# Changing a minibinder at the surface of a metal-binding protein

The surface covered by this binder consisted mostly of loops and short stretches of helix, rich in cysteine, methionine and proline, with a few charged side chains among them. It belonged to a metal-binding protein from Gammaproteobacteria, and the sequence used may represent only one domain. All structures and binding outcomes described here were computed, and none was measured in an experiment.

Target sequence: MRKILLFTAILILGACSENSADGASGSALLTNEDETSSLALTVYKTPTCGCCGAWVDHMENAGFSITVHDQEDLNPIKDKHKIAPSNQSCHTGILDGYVFEGHIPAHIVKRFLKEQPEDTLGLTVPGMPLGSPGMEMNDRFHAYDVLLMKADGSTSVYEHIAKPEDSKGS

Starting binder, 77 residues: QQQKEDYYSAERIRAYFRAMRILKKYREDNGKKNISKEEAVRVAKKYLGGNYQYFVQAFIGVDEDEAIEMAVHFVNN

In silico complex, binder last:
């Protein structure tokens, strides 16, 4: 509704002294978003999906710029992108025509985007595995696979996530 | 076997969407800041009927009690 461009005026805390107003010159050097802003991800989710929102936060913290579309019926989006029923999760991410379905760790999405495999629809984590990004509950964890979805409709294991550390990328 | 499993996987996600909508609406309609696990089970079973188990099964790697705990966490937060 309202387009508010919030330029964060980075206060120059190191700018001591009496005439701190000169620190404003440095702010122009801090407006450069060249490396991280190229990760523009669109996410489709239902308005009431809390774990979907938590995944969005995970991706933002990793440097993605997120546009969220809240809608009650995600079937048209999943059908449009040819996401087979067995590959579906609670949210659908789109970046540069690739599909990122579900609670995929950000670092794995970044590696996939760097590799750009041929004849590939994208990645999925089907369902909502305990301990995947956005599904954290204390220290509990269930091992899960990140699957590669091929354009021909087949899938393969892209990465097996055996430990919570691998889910976080650290 | 595979086609049947594919169908049930999508049913789990749809049951999850409906459950979360129902539980959040129940919380709001009753003026509650939080719902309990007991309320969540009762309300979800009432409105989902036979699809209640698909909702639970959308949470991979957990039993029903843990699934409800997770759902309540997301409803209340």
């Amino acid at each position: 509704m309202r387009k508010i461009l919030l330029f964060t005026a980075i206060l120059i805390l190191g700018a001591c002294s009496e005439n701190s107003a000169d620190g404003a010159s440095g702010s122009a050097l801090l407006t450069n978003e060249d490396e991280t802003s190229s990760l523009a991800l669109t996410v489709y989710k239902t308005p009431t999906c809390g774990c979907c929102g938590a995944w969005v936060d995970h991706m933002e913290n990793a440097g993605f710029s997120i546009t969220v579309h809240d809608q009650e019926d995600l079937n048209p989006i999943k059908d449009k992108h040819k996401i087979a029923p067995s590959n579906q999760s609670c949210h659908t991410g789109i970046l540069d025509g690739y599909v990122f379905e579900g609670h995929i760790p950000a670092h794995i999405v970044k590696r996939f985007l760097k590799e750009q495999p041929e004849d590939t629809l994208g990645l999925t984590v089907p369902g909502m595995p305990l301990g995947s990004p956005g599904m954290e509950m204390n220290d509990r964890f269930h091992a899960y696979d990140v699957l590669l979805m091929k354009a021909d409709g087949s899938t393969s294991v892209y990465e097996h996530i055996a430990k919570p550390e691998d889910s976080k990328g650290s | 076997q595979q086609q049947k499993e594919d169908y049930y996987s999508a049913e789990r996600i749809r049951a999850y969407f409906r459950a979360m909508r129902i539980l959040k609406k129940y919380r709001e309609d009753n003026g509650k800041k939080n719902i309990s696990k007991e309320e969540a089970v009762r309300v979800a079973k009432k409105y989902l009927g036979g699809n209640y188990q698909y909702f639970v099964q959308a949470f991979i790697g957990v039993d029903e009690d843990e699934a409800i705990e997770m759902a309540v966490h997301f409803v209340n937060n």

The binder met the target through helix 1, helix 4, and the end of helix 3 with the loop that follows it. Each candidate carried one change and was compared with the baseline, the best design up to that point.

## M70L

Replacing Met70 in binder helix 4 with leucine came out ahead in the prediction. The methionine had rested against the target's Leu130, Met135 and Met137, and leucine kept the same partners. Leucine is similarly hydrophobic but has fewer rotatable bonds, so it may have fitted this nonpolar patch with less loss of freedom. The change entered the baseline.

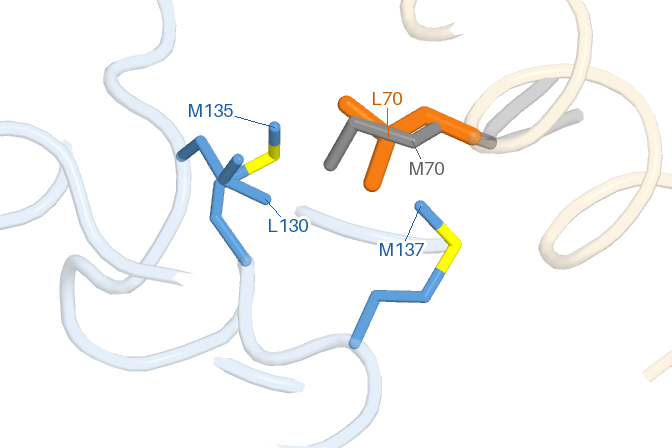
M70L beside target Leu130, Met135 and Met137, with the old side chain gray, the new one orange and the target's residues blue. The close-ups each come from a single predicted structure, whose polar contacts are dashed; the text counts only contacts that most of the models share.

## Y16F

With phenylalanine in place of Tyr16 in helix 1, the binder was predicted to bind far more weakly. Both rings lay against target Cys49, Cys51, Cys90 and Met128, so the contacts did not explain the drop. The only chemical difference is the tyrosine hydroxyl, which may have suited the polarizable sulfur atoms nearby or helped orient the ring. Tyr16 stayed.

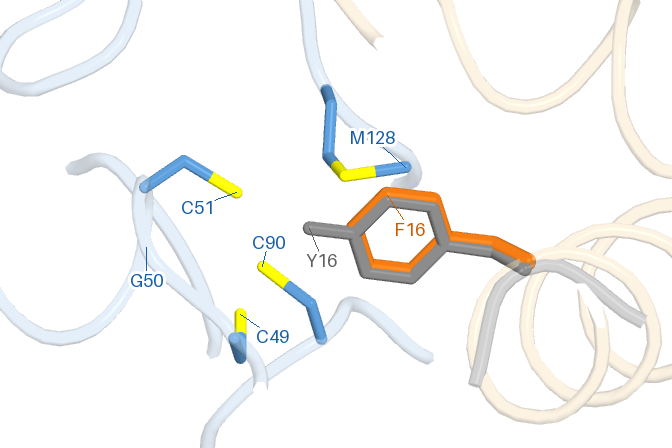
Y16F with target Cys49, Gly50, Cys51, Cys90 and Met128.

## F74T

F74T, in helix 4, fell far behind in the prediction. The phenylalanine had covered target Gly50, Cys51 and Met135, whereas threonine reached only Cys49 and Gly50. Elsewhere, binder Tyr16 lost its contact with target Cys49, and binder Leu70 came away from target Met135. A large ring here probably supported the neighboring packing in a way that a small, branched side chain could not. The change was dropped.

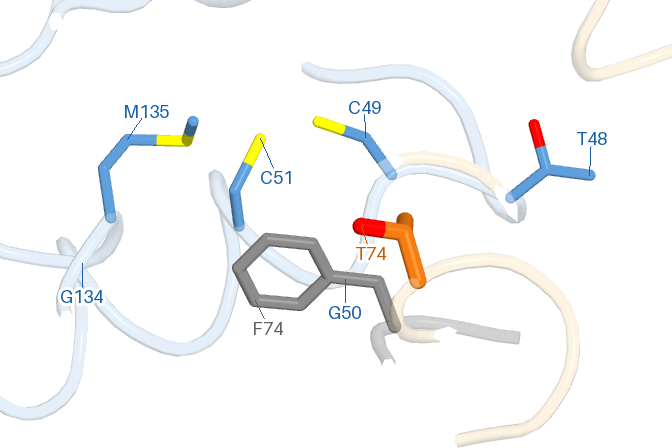
F74T with target Thr48, Cys49, Gly50, Cys51, Gly134 and Met135.

## F59P

Proline at position 59, in the loop after helix 3, was expected to hurt binding. Phe59 had nestled against target Met128 and Met135, which proline only grazed. The backbone hydrogen bond from binder Ala58 to target Met128 disappeared, as did the contacts of binder Tyr16 with target Cys49 and Cys90.

Binder Glu66 gained some packing against target Arg140, but that evidently did not compensate. Proline restricts the backbone, so it may have distorted the loop as well as removing the aromatic surface. Phe59 was retained.

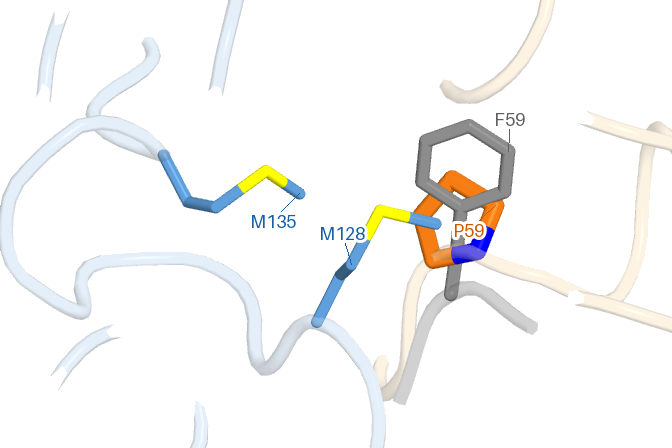
F59P beside target Met128 and Met135.

## E66V

Exchanging Glu66 in helix 4 for valine left predicted binding about the same. The glutamate had formed a salt bridge with target Arg140, while valine hardly reached that residue. Salt bridges exposed to water often contribute little, because each charge is also well solvated on its own, and that may have applied here. The baseline kept Glu66.

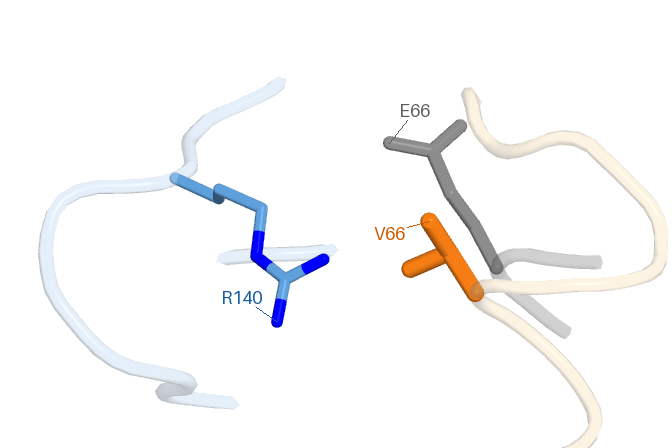
E66V beside target Arg140.

## D6N

The candidate carrying D6N, early in helix 1, was predicted to bind more tightly. In the baseline, the aspartate had only brushed target Ser86. Asparagine settled against both Ser86 and Pro126 of the target. The two side chains are nearly the same size, but a neutral amide is easier to shield from water than a carboxylate, which may have allowed the closer approach. Asn6 joined Leu70 in the baseline.

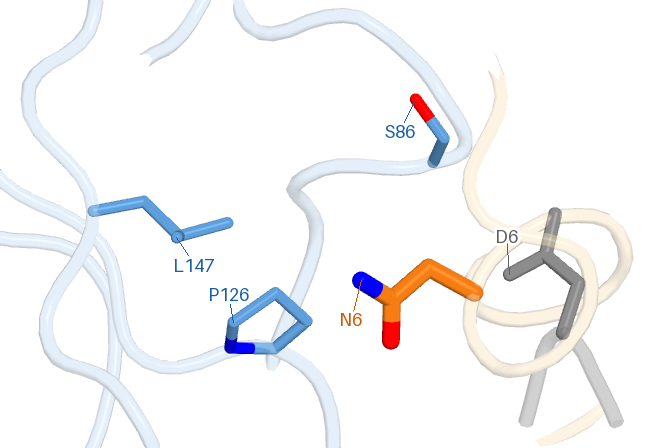
D6N with target Ser86, Pro126 and Leu147.

## R21K

Lysine in place of Arg21 in helix 1 made no appreciable difference to the prediction. Both side chains formed a salt bridge with target Glu72, suggesting that either positive group could serve this partner. Arg21 remained.

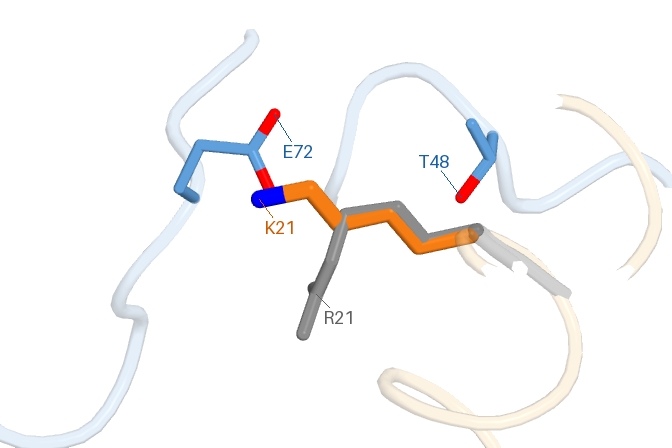
R21K with target Thr48 and Glu72.

## F59Y

F59Y made the binder much less likely to bind, by the model. Tyrosine still lay against target Met128 and Met135, as phenylalanine had. However, binder Ser9 lost its hydrogen bond to the backbone of target Gln88, and binder Tyr16 lost contact with target Cys90.

The added hydroxyl may have been hard to accommodate beside the methionines, shifting the binder enough to disturb helix 1. Together with the proline result, this suggested a preference for a flat, wholly nonpolar ring. The change was not kept.

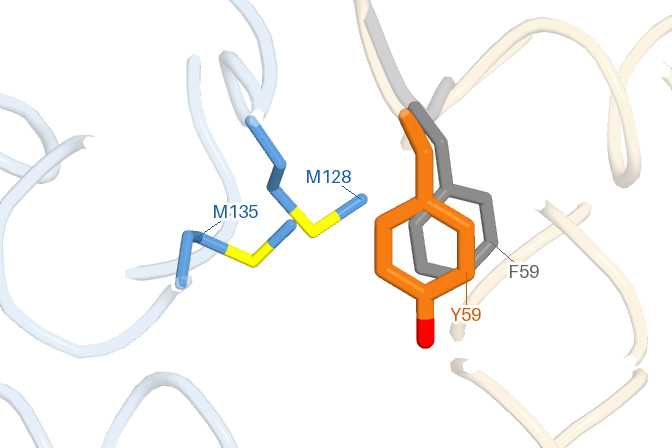
F59Y beside target Met128 and Met135.

## K46E

Reversing the charge of Lys46 in helix 2 to glutamate was predicted to be neutral. Neither side chain made lasting contact with the target, which probably explains why so large a chemical change mattered so little. The baseline was unchanged.

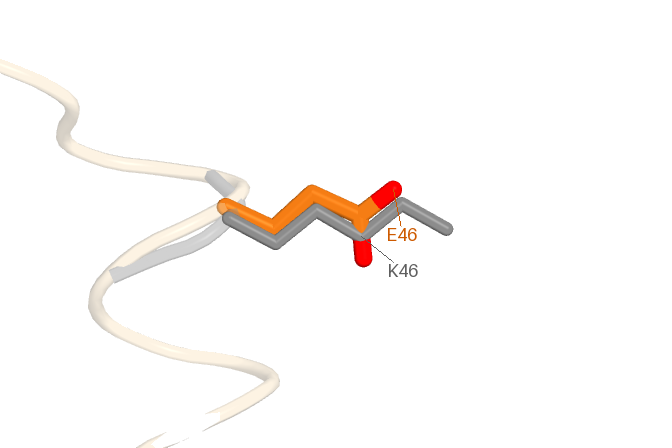
K46E, with no target residue close enough to be drawn.

## F17E

Glutamate in place of Phe17 in helix 1 was expected to help binding. The ring had touched target Thr46, Leu74 and Cys90, and glutamate retained only Thr46. These contacts did not account for the gain. The position may have been exposed enough to prefer a polar, helix-friendly residue, or the ring may have crowded the surrounding interface. Glu17 was carried forward with Asn6 and Leu70.

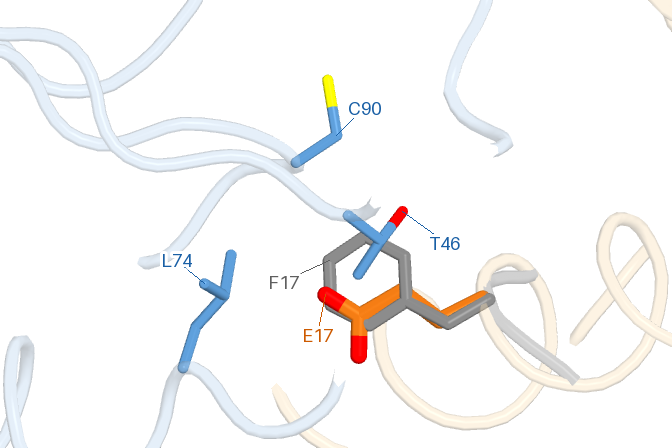
F17E with target Thr46, Leu74 and Cys90.

## G61S

G61S, in the binder loop after helix 3, came out behind in the prediction. Glycine had made only glancing contact with target Leu130 and His142. Serine pressed against His142, but the neighboring binder Ile60 lost its backbone hydrogen bond to target Leu130. Glycine can adopt backbone angles that are costly for other residues, and the loop may have needed that freedom to align the bond. Gly61 stayed.

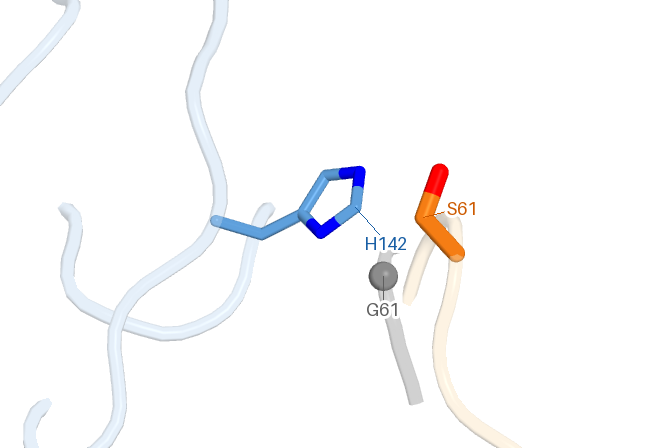
G61S beside target His142.

## R21K with Glu17 present

Tried on the baseline that now included Glu17, R21K again left predicted binding essentially level. Lysine preserved the salt bridge that arginine made with target Glu72, so the change one helical turn away had not created an evident preference between them. Arginine was kept.

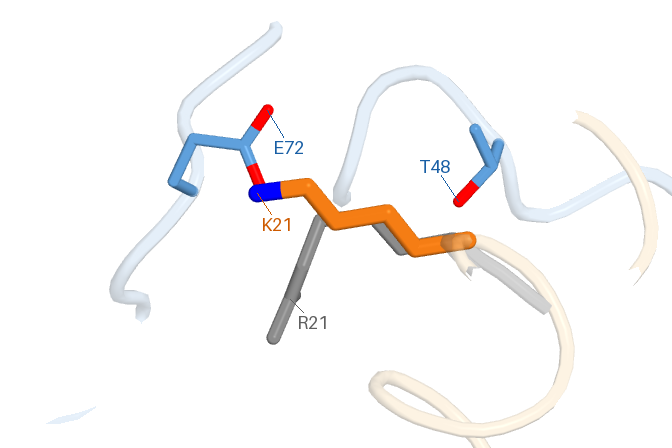
R21K with target Thr48 and Glu72.

## Q2R

Arginine in place of Gln2, at the start of helix 1, was expected neither to help nor to hurt. Glutamine had leaned on target Asp145 and formed a hydrogen bond with it. Arginine made a salt bridge to the same residue and also touched target Leu147. Near a chain end, the cost of holding a long, flexible side chain still may have offset these interactions. Gln2 remained.

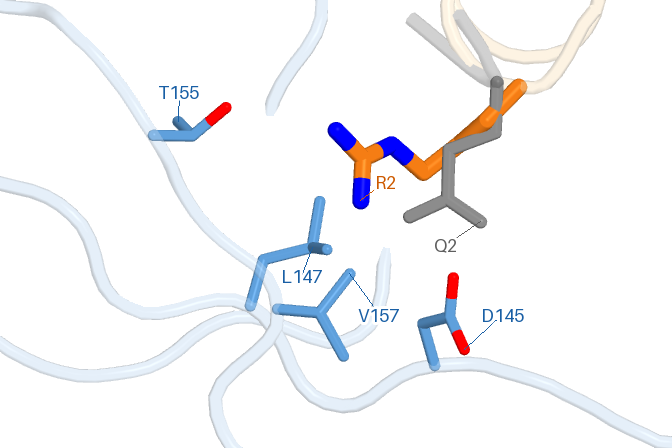
Q2R with target Asp145, Leu147, Thr155 and Val157.

## K46E with Asn6, Glu17 and Leu70 present

On the updated baseline, K46E once more produced no clear shift in the prediction. As before, neither lysine nor glutamate at this helix 2 position engaged the target consistently. Lys46 was retained.

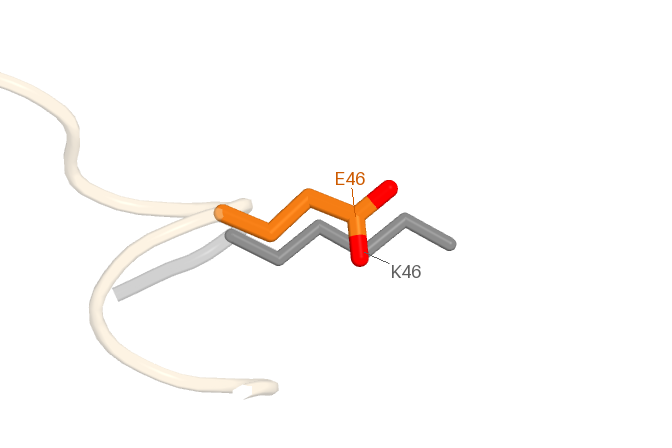
K46E, which had no target residue near enough to be shown.

## F74V

Valine at position 74 in helix 4 was predicted to weaken binding. In this baseline, Phe74 covered target Gly50 and Cys51, and valine reached only Gly50. Valine has roughly the shape of threonine without its hydroxyl, so the two results suggested that nonpolar character alone was insufficient and that the ring's reach mattered. Both replacements also branch close to the backbone, which tends to suit helices poorly. Phe74 stayed.

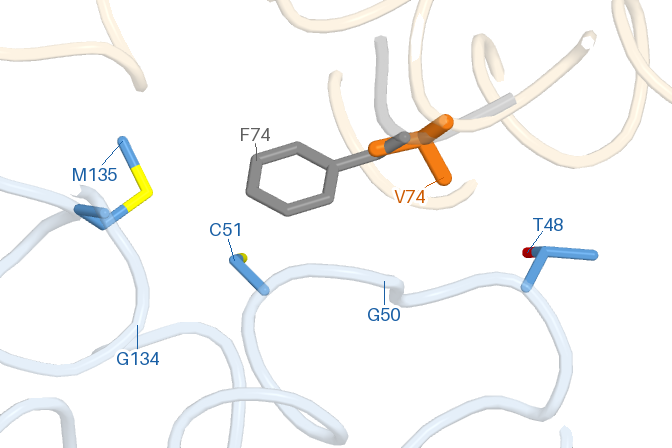
F74V with target Thr48, Gly50, Cys51, Gly134 and Met135.

## The resulting design

The best design combined D6N/F17E/M70L. It came out far ahead of the starting binder in the prediction, and its interface was modelled with confidence.

Final sequence: QQQKENYYSAERIRAYERAMRILKKYREDNGKKNISKEEAVRVAKKYLGGNYQYFVQAFIGVDEDEAIELAVHFVNN

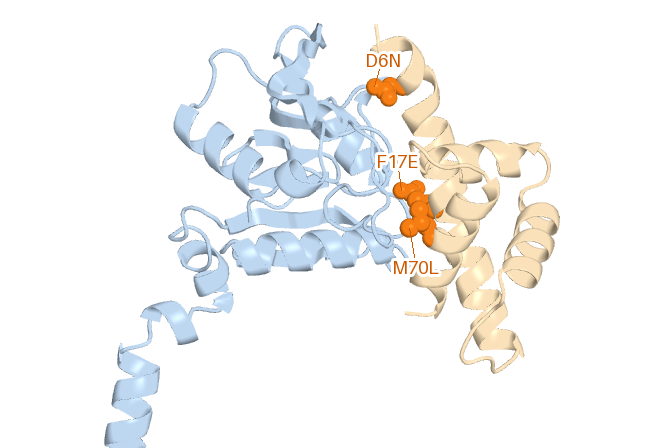
The whole final complex, with the target pale blue, the binder pale orange and the side chains that differ from the start as orange spheres.

## What the predictions favor on this target

The predictions favored aromatic residues against the target's sulfur-rich surface: binder Tyr16 at Cys49, Cys90 and Met128, binder Phe59 at Met128 and Met135, and binder Phe74 at Gly50 and Cys51. Tyrosine and phenylalanine were not interchangeable at 16 or 59. At binder position 70, leucine was preferred to methionine against target Leu130, Met135 and Met137.

The binder loop also carried the modelled interface through its backbone, with Ala58 bonded to target Met128 and Ile60 to target Met128 and Leu130. Proline at 59 and serine at 61 each disrupted part of this pairing, so the predictions favored keeping Phe59 and Gly61.

Along binder helix 1, the model preferred neutral asparagine at 6, beside target Ser86 and Pro126, and glutamate over phenylalanine at 17. Binder positions 2, 21, 46 and 66 tolerated the changes tried, and gaining or losing a salt bridge made little predicted difference. The changes to avoid were those that shrank Phe74, removed the hydroxyl of Tyr16, added one to Phe59, or disturbed the loop's backbone.